# Side-chain changes in a minibinder against a bacterial deaminase-reductase domain protein

The site on this target, a bacterial bifunctional deaminase-reductase C-terminal domain-containing protein, poses a problem of mixed chemistry. Its helices and loops interleave aliphatic and aromatic side chains with amides and charges, so a binder must cover nonpolar surface without burying polar groups unpaired. The binder examined here has 75 residues. All structures and outcomes are predictions from a model, and none has been checked by experiment.

Target sequence: MKTIIYLAVSANGLISNNRNVPDWLSQEYGQGFMVISQRTQAVIMGKTTYNVLAPDYLPIKEGSLVVLTHHTKAEPAQSNVLFTEDSPEKIIEQLAAKGHTEAVIIGGTQTVSAFIKAGLVNEIILVVEPVLFGNGLPLLKGIEAEYQLSLIDVNKLNNNTVQLHYSIKNN

Starting binder: MNEKIVESLRSLSREDRYGVMFMLMKFGGEKYKEKGKEIRRETLRKNNVPEEIVDAAVSFRKDLIDLFYSRDLLK

In silico complex, binder last:
């Protein structure tokens, strides 16, 4: 089972501005978001991200949408949504048992950090948008360890946006 | 949703249809109501999306999302 992070970042590495408005995201980020969601049919996100997307904006109608939250009794917006407080290891095991071979993590900071800390992320795709944020949310939080990356690919998506594709070494 | 809109969407590449779908998803929900409409309008026009699609994306967002799925426009 391959687990992939797909996120837009500012040029200085933040995944959100201090206004929490995603107006800085390129069309090319959005195309890639749809491509990877439709390809994997397994999308993992935090509750804050889910609240932005639900009910009408969830990227897949079939497959699995996993939402990490302590509020597991909430009514899901679609039948393929699972609210869970299970560990990252358990979530990956459950997705693999459903026949998924890939999953994508689309944010936020806490969800990304939990899966990286568990050593469960194989690849990281960063869409670097042409902005700098003085304040915003980091990619990672609450992790003491450092992680080495190997470059798989670099793709200039438009005149100002670059996609970086890494594998991550766990250990 | 009318066949003119479907024809316009089919005239786009699959990647461009994904871009339209992303803008329908972006700023969704009650939190972004009118601000979301403005952003969708401006962004789609900047990307030379046909005006009938822009109008549908602003006025009939949920119906247009449903049309993407019912007419297999994400394939």
């Amino acid at each position: 089972m391959k687990t992939i992070i797909y996120l837009a970042v500012s040029a200085n590495g933040l995944i959100s501005n201090n206004r929490n408005v995603p107006d800085w995201l390129s069309q090319e980020y959005g195309q890639g978001f749809m491509v990877i969601s439709q390809r994997t049919q397994a999308v993992i996100m935090g509750k804050t991200t889910y609240n932005v997307l639900a009910p009408d904006y969830l990227p897949i109608k079939e497959g699995s949408l996993v939402v990490l939250t302590h509020h597991t009794k909430a009514e899901p917006a679609q039948s393929n949504v699972l609210f869970t407080e299970d560990s990252p290891e358990k979530i990956i095991e459950q997705l693999a048992a459903k026949g998924h071979t890939e999953a994508v993590i689309i944010g936020g900071t806490q969800t990304v950090s939990a899966f990286i800390k568990a050593g469960l992320v194989n690849e990281i795709i960063l869409v670097v948008e042409p902005v700098l944020f003085g304040n915003g949310l980091p990619l990672l939080k609450g992790i003491e360890a450092e992680y080495q990356l190997s470059l798989i690919d670099v793709n200039k998506l438009n005149n100002n946006t670059v996609q970086l594709h890494y594998s991550i070494k766990n250990n | 949703m009318n066949e003119k809109i479907v024809e316009s969407l089919r005239s786009l590449s699959r990647e461009d249809r994904y871009g339209v779908m992303f803008m329908l998803m972006k700023f969704g929900g009650e939190k972004y109501k009118e601000k979301g409409k403005e952003i969708r309008r401006e962004t789609l026009r900047k990307n030379n999306v046909p005006e009938e699609i822009v109008d549908a994306a602003v006025s009939f967002r949920k119906d247009l999302i449903d049309l993407f799925y019912s007419r297999d426009l994400l394939k």

The starting design has no reliably predicted binding mode. Each mutant is built on the current lead, the best design so far, and compared with it.

## S11K

S11K gives a better predicted binder. The change replaces a small hydroxyl side chain in the binder's first helix with a long, positive one. Lys11 makes no consistent contact with the target, so contacts do not explain the gain. The mutant becomes the current lead.

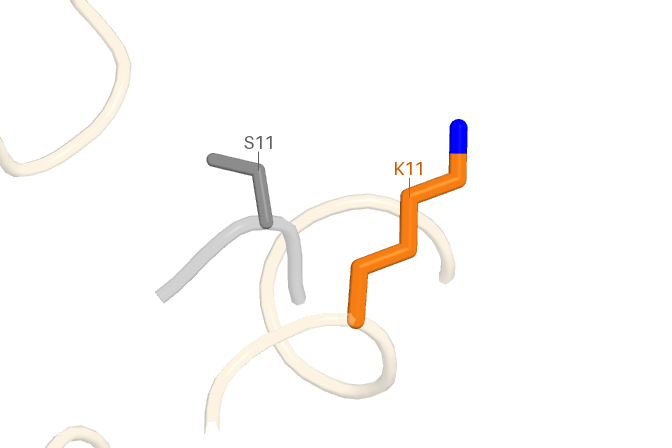
S11K, with no target residue near enough to draw; in the close-ups, old side chains are gray, new ones orange and target residues blue. These views use one predicted model apiece and draw its polar contacts as dashes; some don't hold up in repeat predictions, and the text doesn't count them.

## M23F and R45E

The M23F/R45E mutant is predicted to bind less strongly. In the current lead, binder Met23 in helix 2 only grazes target Gln27, and binder Arg45 in helix 3 has no lasting contact. With a rigid ring at one position and a reversed charge at the other, the model no longer places the binder reliably. Neither change is kept.

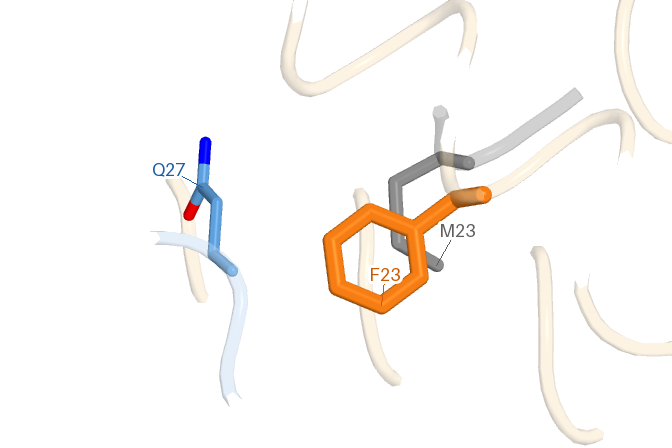
M23F beside target Gln27.

## M23Y and Y32I

Together, M23Y and Y32I lower the predicted affinity, and the binding mode becomes uncertain. Binder Tyr32, in helix 3, rests against target Val21 in the current lead. Isoleucine is shorter and lacks both ring and hydroxyl, so it may fail to reach that loop, although the new ring near target Gln27 could also be responsible.

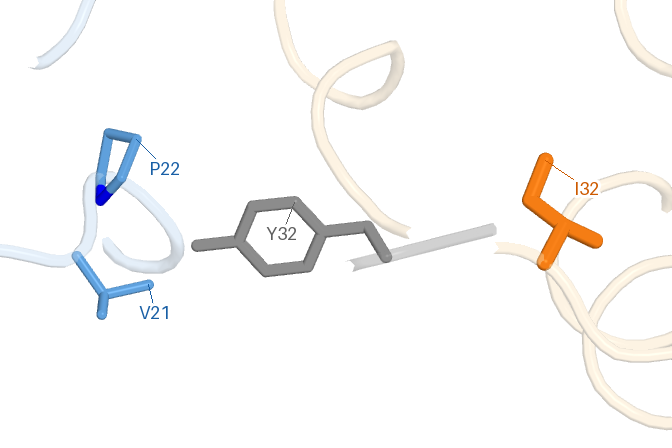
Y32I near target Val21 and Pro22, with the mutant superimposed on the earlier design's pose.

## Y18V and K62F

Y18V with K62F produces much looser predicted binding than the current lead, with no dependable pose. Binder Tyr18, in helix 2, lies across target Met34, Val35 and Gln38, a helical surface that valine is probably too small to cover. K62F also removes a positive charge in helix 5 that lightly touches target Asp56.

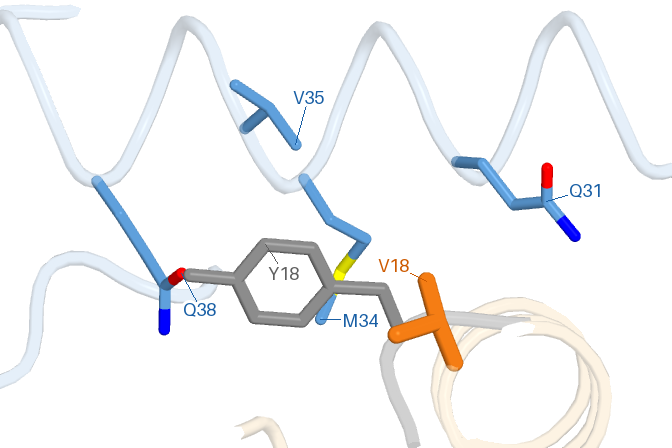
Y18V with target Gln31, Met34, Val35 and Gln38.

## R61I and K62E

With R61I and K62E, the binder is expected to bind much less strongly, and its placement is unresolved. Binder Arg61 brushes target Asp56 and Tyr57 in the current lead, and Lys62 brushes the same aspartate. Removing one positive charge and reversing the other plausibly turns attraction to this acidic residue into repulsion.

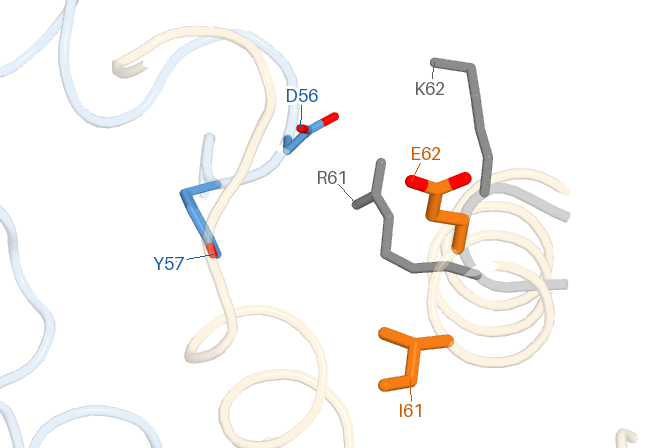
R61I and K62E opposite target Asp56 and Tyr57.

## M23F

M23F alone gives a much worse predicted binder, again without a credible pose. The marginal contact of binder Met23 with target Gln27 does little to explain so large a loss. One inference is that the interface, as arranged in this lead, accommodates a flexible chain more readily than a ring.

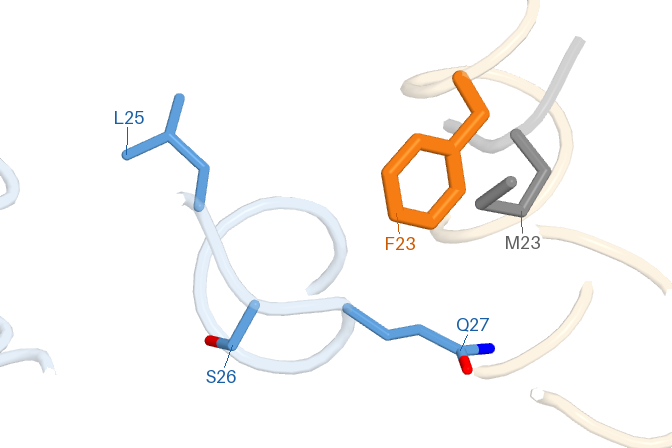
M23F alongside target Leu25, Ser26 and Gln27.

## F22T and M23F

The F22T/M23F mutant is computed to bind far less strongly, and no pose stands out. Binder Phe22, in helix 2, sits against target Tyr29 and Gly30, where the absence of a glycine side chain lets a ring approach closely. Threonine offers much less nonpolar surface, but M23F causes a large loss by itself, so the cost of F22T cannot be read here.

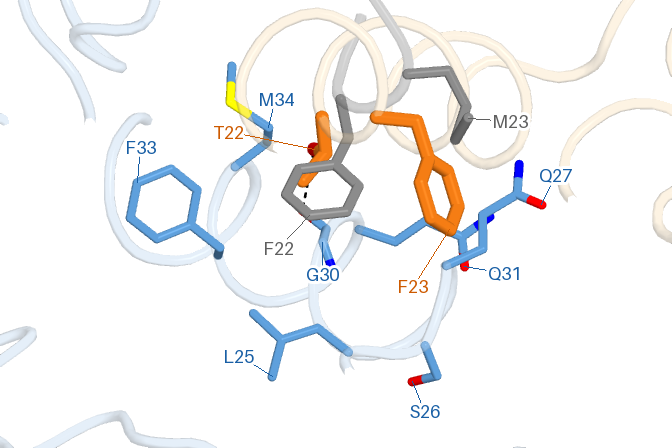
F22T and M23F with target residues including Leu25, Gln27, Gly30 and Phe33.

## Y18M and N47S

The effect of Y18M and N47S is to lower predicted affinity and leave the pose in doubt. Methionine is hydrophobic but lacks the flat face that binder Tyr18 presents to target Met34, Val35 and Gln38. Serine shortens binder Asn47, in helix 3, which just reaches target Gln27. Both substitutions of Tyr18 accompany losses, suggesting that the ring matters, though neither is tested alone.

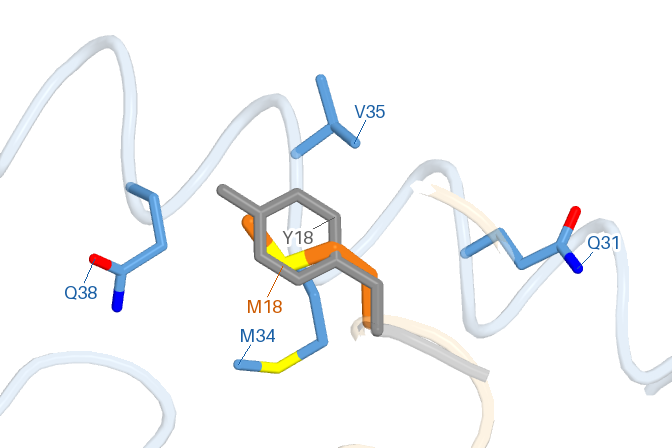
Y18M facing target Gln31, Met34, Val35 and Gln38.

## Y69K

Compared with the current lead, Y69K produces roughly equivalent predicted binding. Binder Tyr69, in helix 5, leans on target Lys61, whereas the new lysine only skims target Tyr57. Elsewhere, binder Met21 gains packing on target Tyr57 and binder Leu74 on target Pro59, while binder Lys35 comes close to the like charge of target Arg19. These shifts may cancel, and the change is not kept.

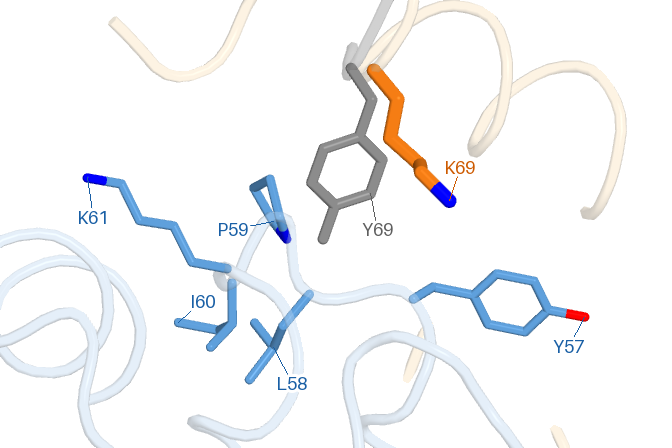
Y69K near the target segment from Tyr57 to Lys61.

## F27N and R61Y

If the binder carries F27N and R61Y, it is predicted to bind less strongly. Binder Tyr61 packs against and hydrogen-bonds to target Tyr57, which arginine only brushed. However, binder Asn27, in the loop after helix 2, loses the contact that phenylalanine made with target Asp23. Binder Met25 also leaves target Leu58, and binder Tyr32 leaves target Val21. A local gain apparently fails to offset the packing lost elsewhere.

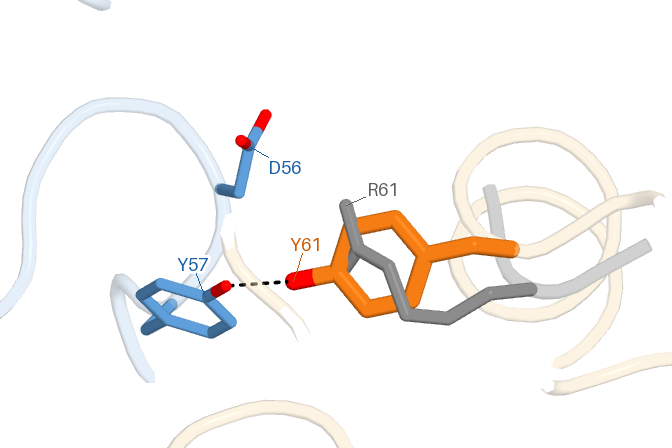
R61Y with target Asp56 and Tyr57.

## K26L and F27A

K26L with F27A gives a much better predicted binder. Binder Leu26 retains the packing of lysine on target Pro22 but gives up a hydrogen bond to the backbone of target Leu25. Binder Ala27 trades the contact with target Asp23 for packing on Pro22 and a backbone-to-backbone hydrogen bond with target Val52.

Nearby, binder Met25 gains target Leu53, and binder Tyr32 packs on target Val52 and hydrogen-bonds to the backbone of target Asn20. Removing a charge and a bulky ring plausibly lets the loop settle closer to this nonpolar surface, although neither change is isolated. Both are carried into the new lead.

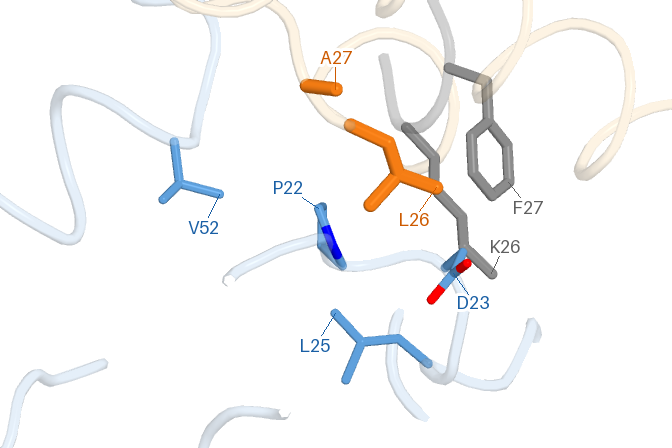
K26L and F27A among target Pro22, Asp23, Leu25 and Val52.

## A27G and L74N

The A27G/L74N mutant is expected to bind much less strongly. Binder Gly27 keeps the backbone hydrogen bond with target Val52 but no longer packs on target Pro22, and glycine may also make the loop more mobile. Near the binder's C terminus, Asn74 loses the light contact of leucine with target Met34 and Gln38. A new hydrogen bond from binder Asn47 to the backbone of target Gln27 does not compensate.

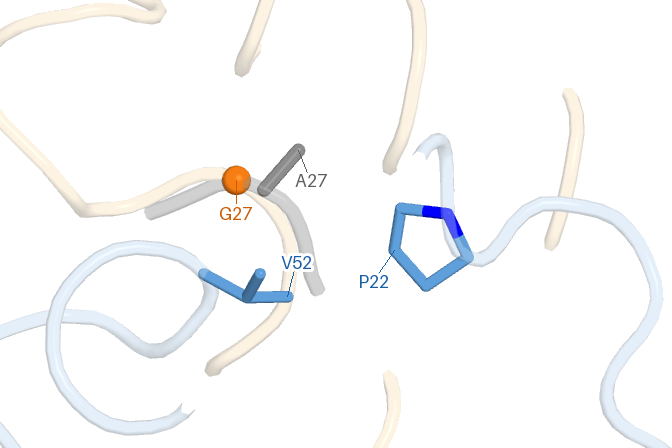
A27G with target Pro22 and Val52.

## L26Q and A27M

L26Q and A27M together sharply lower the predicted affinity. The polar binder Gln26 only grazes target Pro22 and Leu25, while binder Met27 packs on Pro22 but loses the backbone bond with target Val52. Also lost are the packing of binder Phe22 on target Leu25, that of binder Met25 on target Leu53, and the bond from binder Tyr32 to target Asn20. The larger residue at position 27 may hold the loop away from the target.

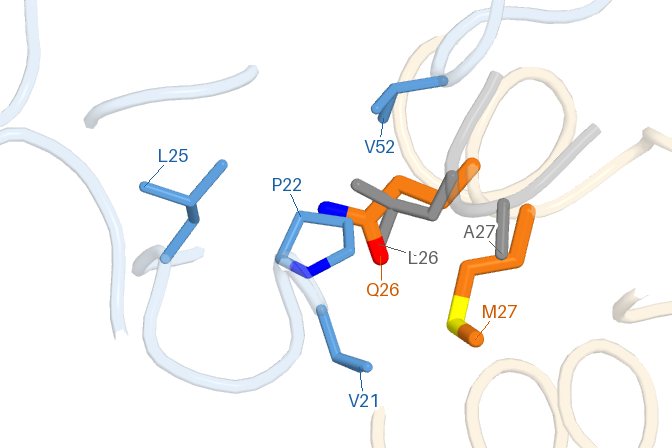
L26Q and A27M beside target Val21, Pro22, Leu25 and Val52.

## F22S

Relative to the current lead, F22S produces looser predicted binding. Binder Phe22 now contacts target Leu25, Tyr29, Gly30 and Phe33, and serine keeps only Gly30. Binder Met25 also loses target Leu53, and binder Tyr69 loses target Tyr57, while binder Leu26, Lys35 and Ile39 pick up packing on the target loop from Val21 to Leu25. This single change suggests that the hydrophobic cluster needs a large nonpolar partner.

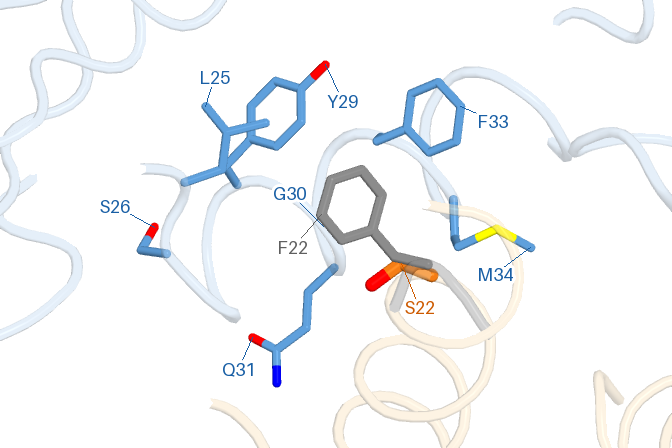
F22S with target residues including Leu25, Tyr29, Gly30 and Phe33.

## M23F and F60H

With M23F and F60H, the binder is expected to bind more strongly. Binder Phe23 lies along target Leu25, Ser26 and Gln27, where methionine only grazed Gln27. Binder position 60, in a loop, has no consistent target contact as either residue. Binder Asp16 gains a hydrogen bond to target Gln31, binder Leu26 packs on target Leu25, and binder Ile39 on target Pro22. In exchange, binder Met25 loses target Phe33 and Leu53, and binder Ala27 loses Pro22.

M23F alone causes a large predicted loss in the earlier lead. The altered loop at positions 26 and 27 may now make room for the ring, but an indirect effect of F60H cannot be excluded. Both changes enter the new lead.

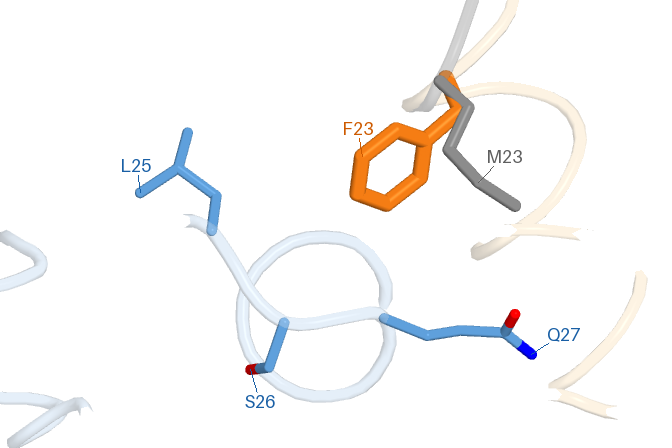
M23F with target Leu25, Ser26 and Gln27.

## M21I and F22Y

M21I with F22Y gives a much worse predicted binder that the model cannot place reliably. Binder Met21, in helix 2, packs on target Met34, and a shorter, branched isoleucine may fit there poorly. Tyrosine at binder position 22 would bring a hydroxyl toward target Leu25, Tyr29, Gly30 and Phe33, possibly without room or a bonding partner. Either could account for the loss.

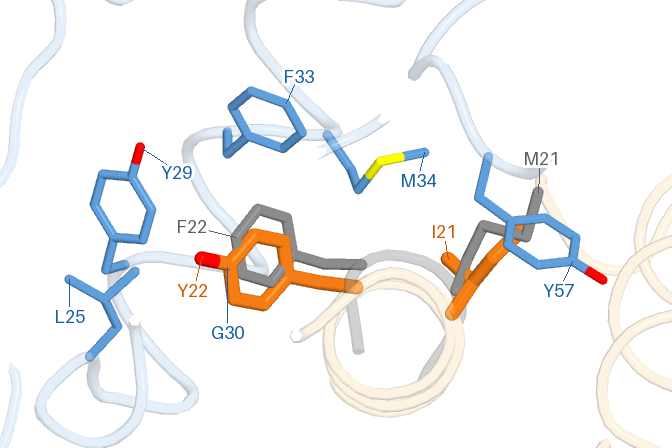
M21I and F22Y near target Leu25, Tyr29, Gly30, Phe33, Met34 and Tyr57.

## F23W and G28Q

The F23W/G28Q mutant is predicted to bind far less strongly. Binder Trp23 keeps target Leu25 and hydrogen-bonds to target Gln27 but no longer packs on Ser26. In the binder loop, Gly28 lightly touches target Val52 and Ala54, whereas Gln28 packs on target Pro22. The bond from binder Asp16 to target Gln31 disappears, as does the packing of binder Leu26 on target Leu25 and binder Ile39 on Pro22. The added bulk may displace these neighbours.

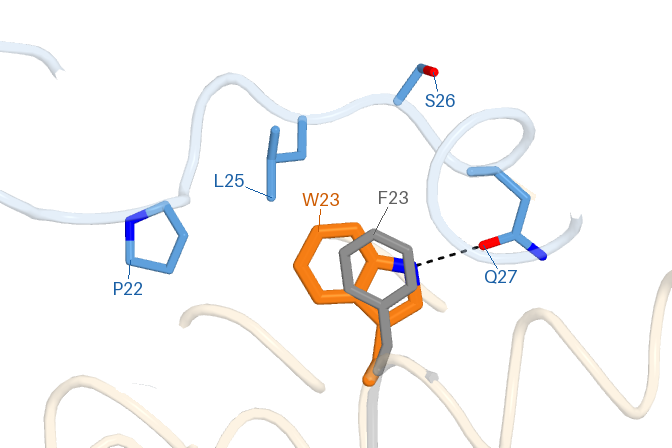
F23W with target Pro22, Leu25, Ser26 and Gln27.

## L26F and Y32F

The L26F and Y32F changes greatly lower the predicted affinity. Binder Phe26 keeps target Pro22 and Leu25 and extends to Val52. Binder Phe32, lacking the hydroxyl, loses the bond to the backbone of target Asn20 and the packing on Val21 and Pro22, only grazing Asn20 and Val52. Binder Ala27 loses its backbone bond with Val52 and binder Met21 leaves target Met34, though binder Asp16 gains a bond to target Gln27. Crowding at position 26 and the missing hydroxyl are both plausible causes.

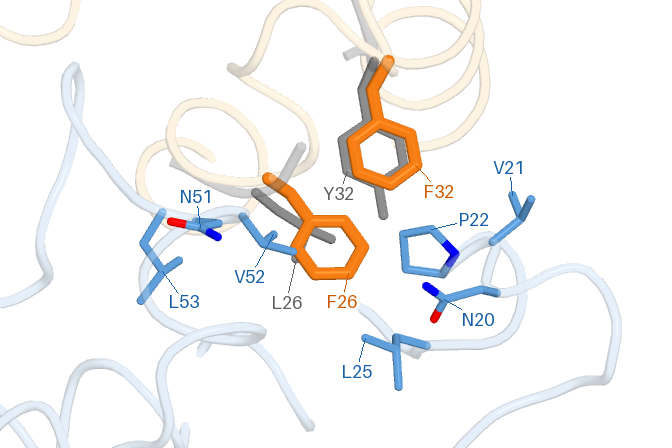
L26F and Y32F among target residues including Asn20, Val21, Pro22, Leu25 and Val52.

## The final design

The best design overall carries S11K, M23F, K26L, F27A and F60H. It is predicted to bind far better than the start, and its interface is modelled with confidence.

Final binder: MNEKIVESLRKLSREDRYGVMFFLMLAGGEKYKEKGKEIRRETLRKNNVPEEIVDAAVSHRKDLIDLFYSRDLLK

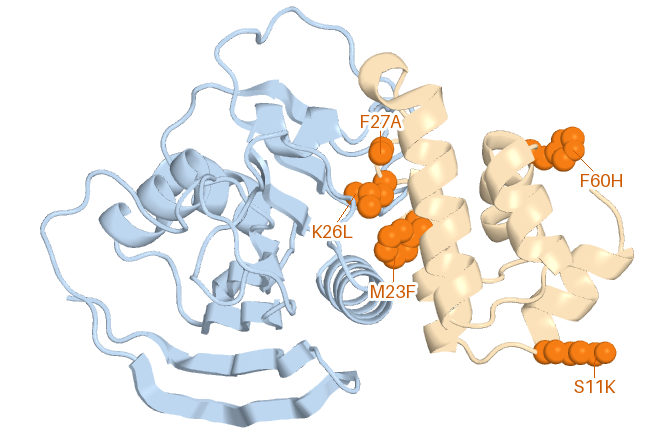
The final complex, with the target in pale blue, the binder in pale orange and side chains that differ from the start as orange spheres.

## What the predictions favor at this site

The predictions favor a largely hydrophobic face on binder helix 2. Tyr18 covers target Met34 and Val35, Met21 meets Met34, and Phe22 sits against target Leu25, Tyr29, Gly30 and Phe33. Binder Met25 reaches target Met34, Leu58 and Pro59 and forms a backbone bond with Ala54. Phenylalanine at binder position 23 is favored only in the later design, together with the altered loop and His60.

The following binder loop appears to need a moderate aliphatic residue at position 26 and small residues at 27 and 28, with Ala27 bonding to the backbone of target Val52. Binder Tyr32 supplies a ring for target Val21, Pro22 and Val52 and a hydroxyl for the Asn20 backbone. Polar contacts complete the interface: binder Asp16 pairs with target Gln31, binder Asn47 with target Gln27, and binder Arg61 forms a salt bridge with target Asp56.

The predictions disfavor shrinking the rings at binder positions 18 and 22, adding polarity at 22 or 26, enlarging residues 26 to 28, removing the hydroxyl of Tyr32, and placing negative charge opposite target Asp56. Most of these inferences rest on paired changes, and the requirement for Phe22 has the most direct support.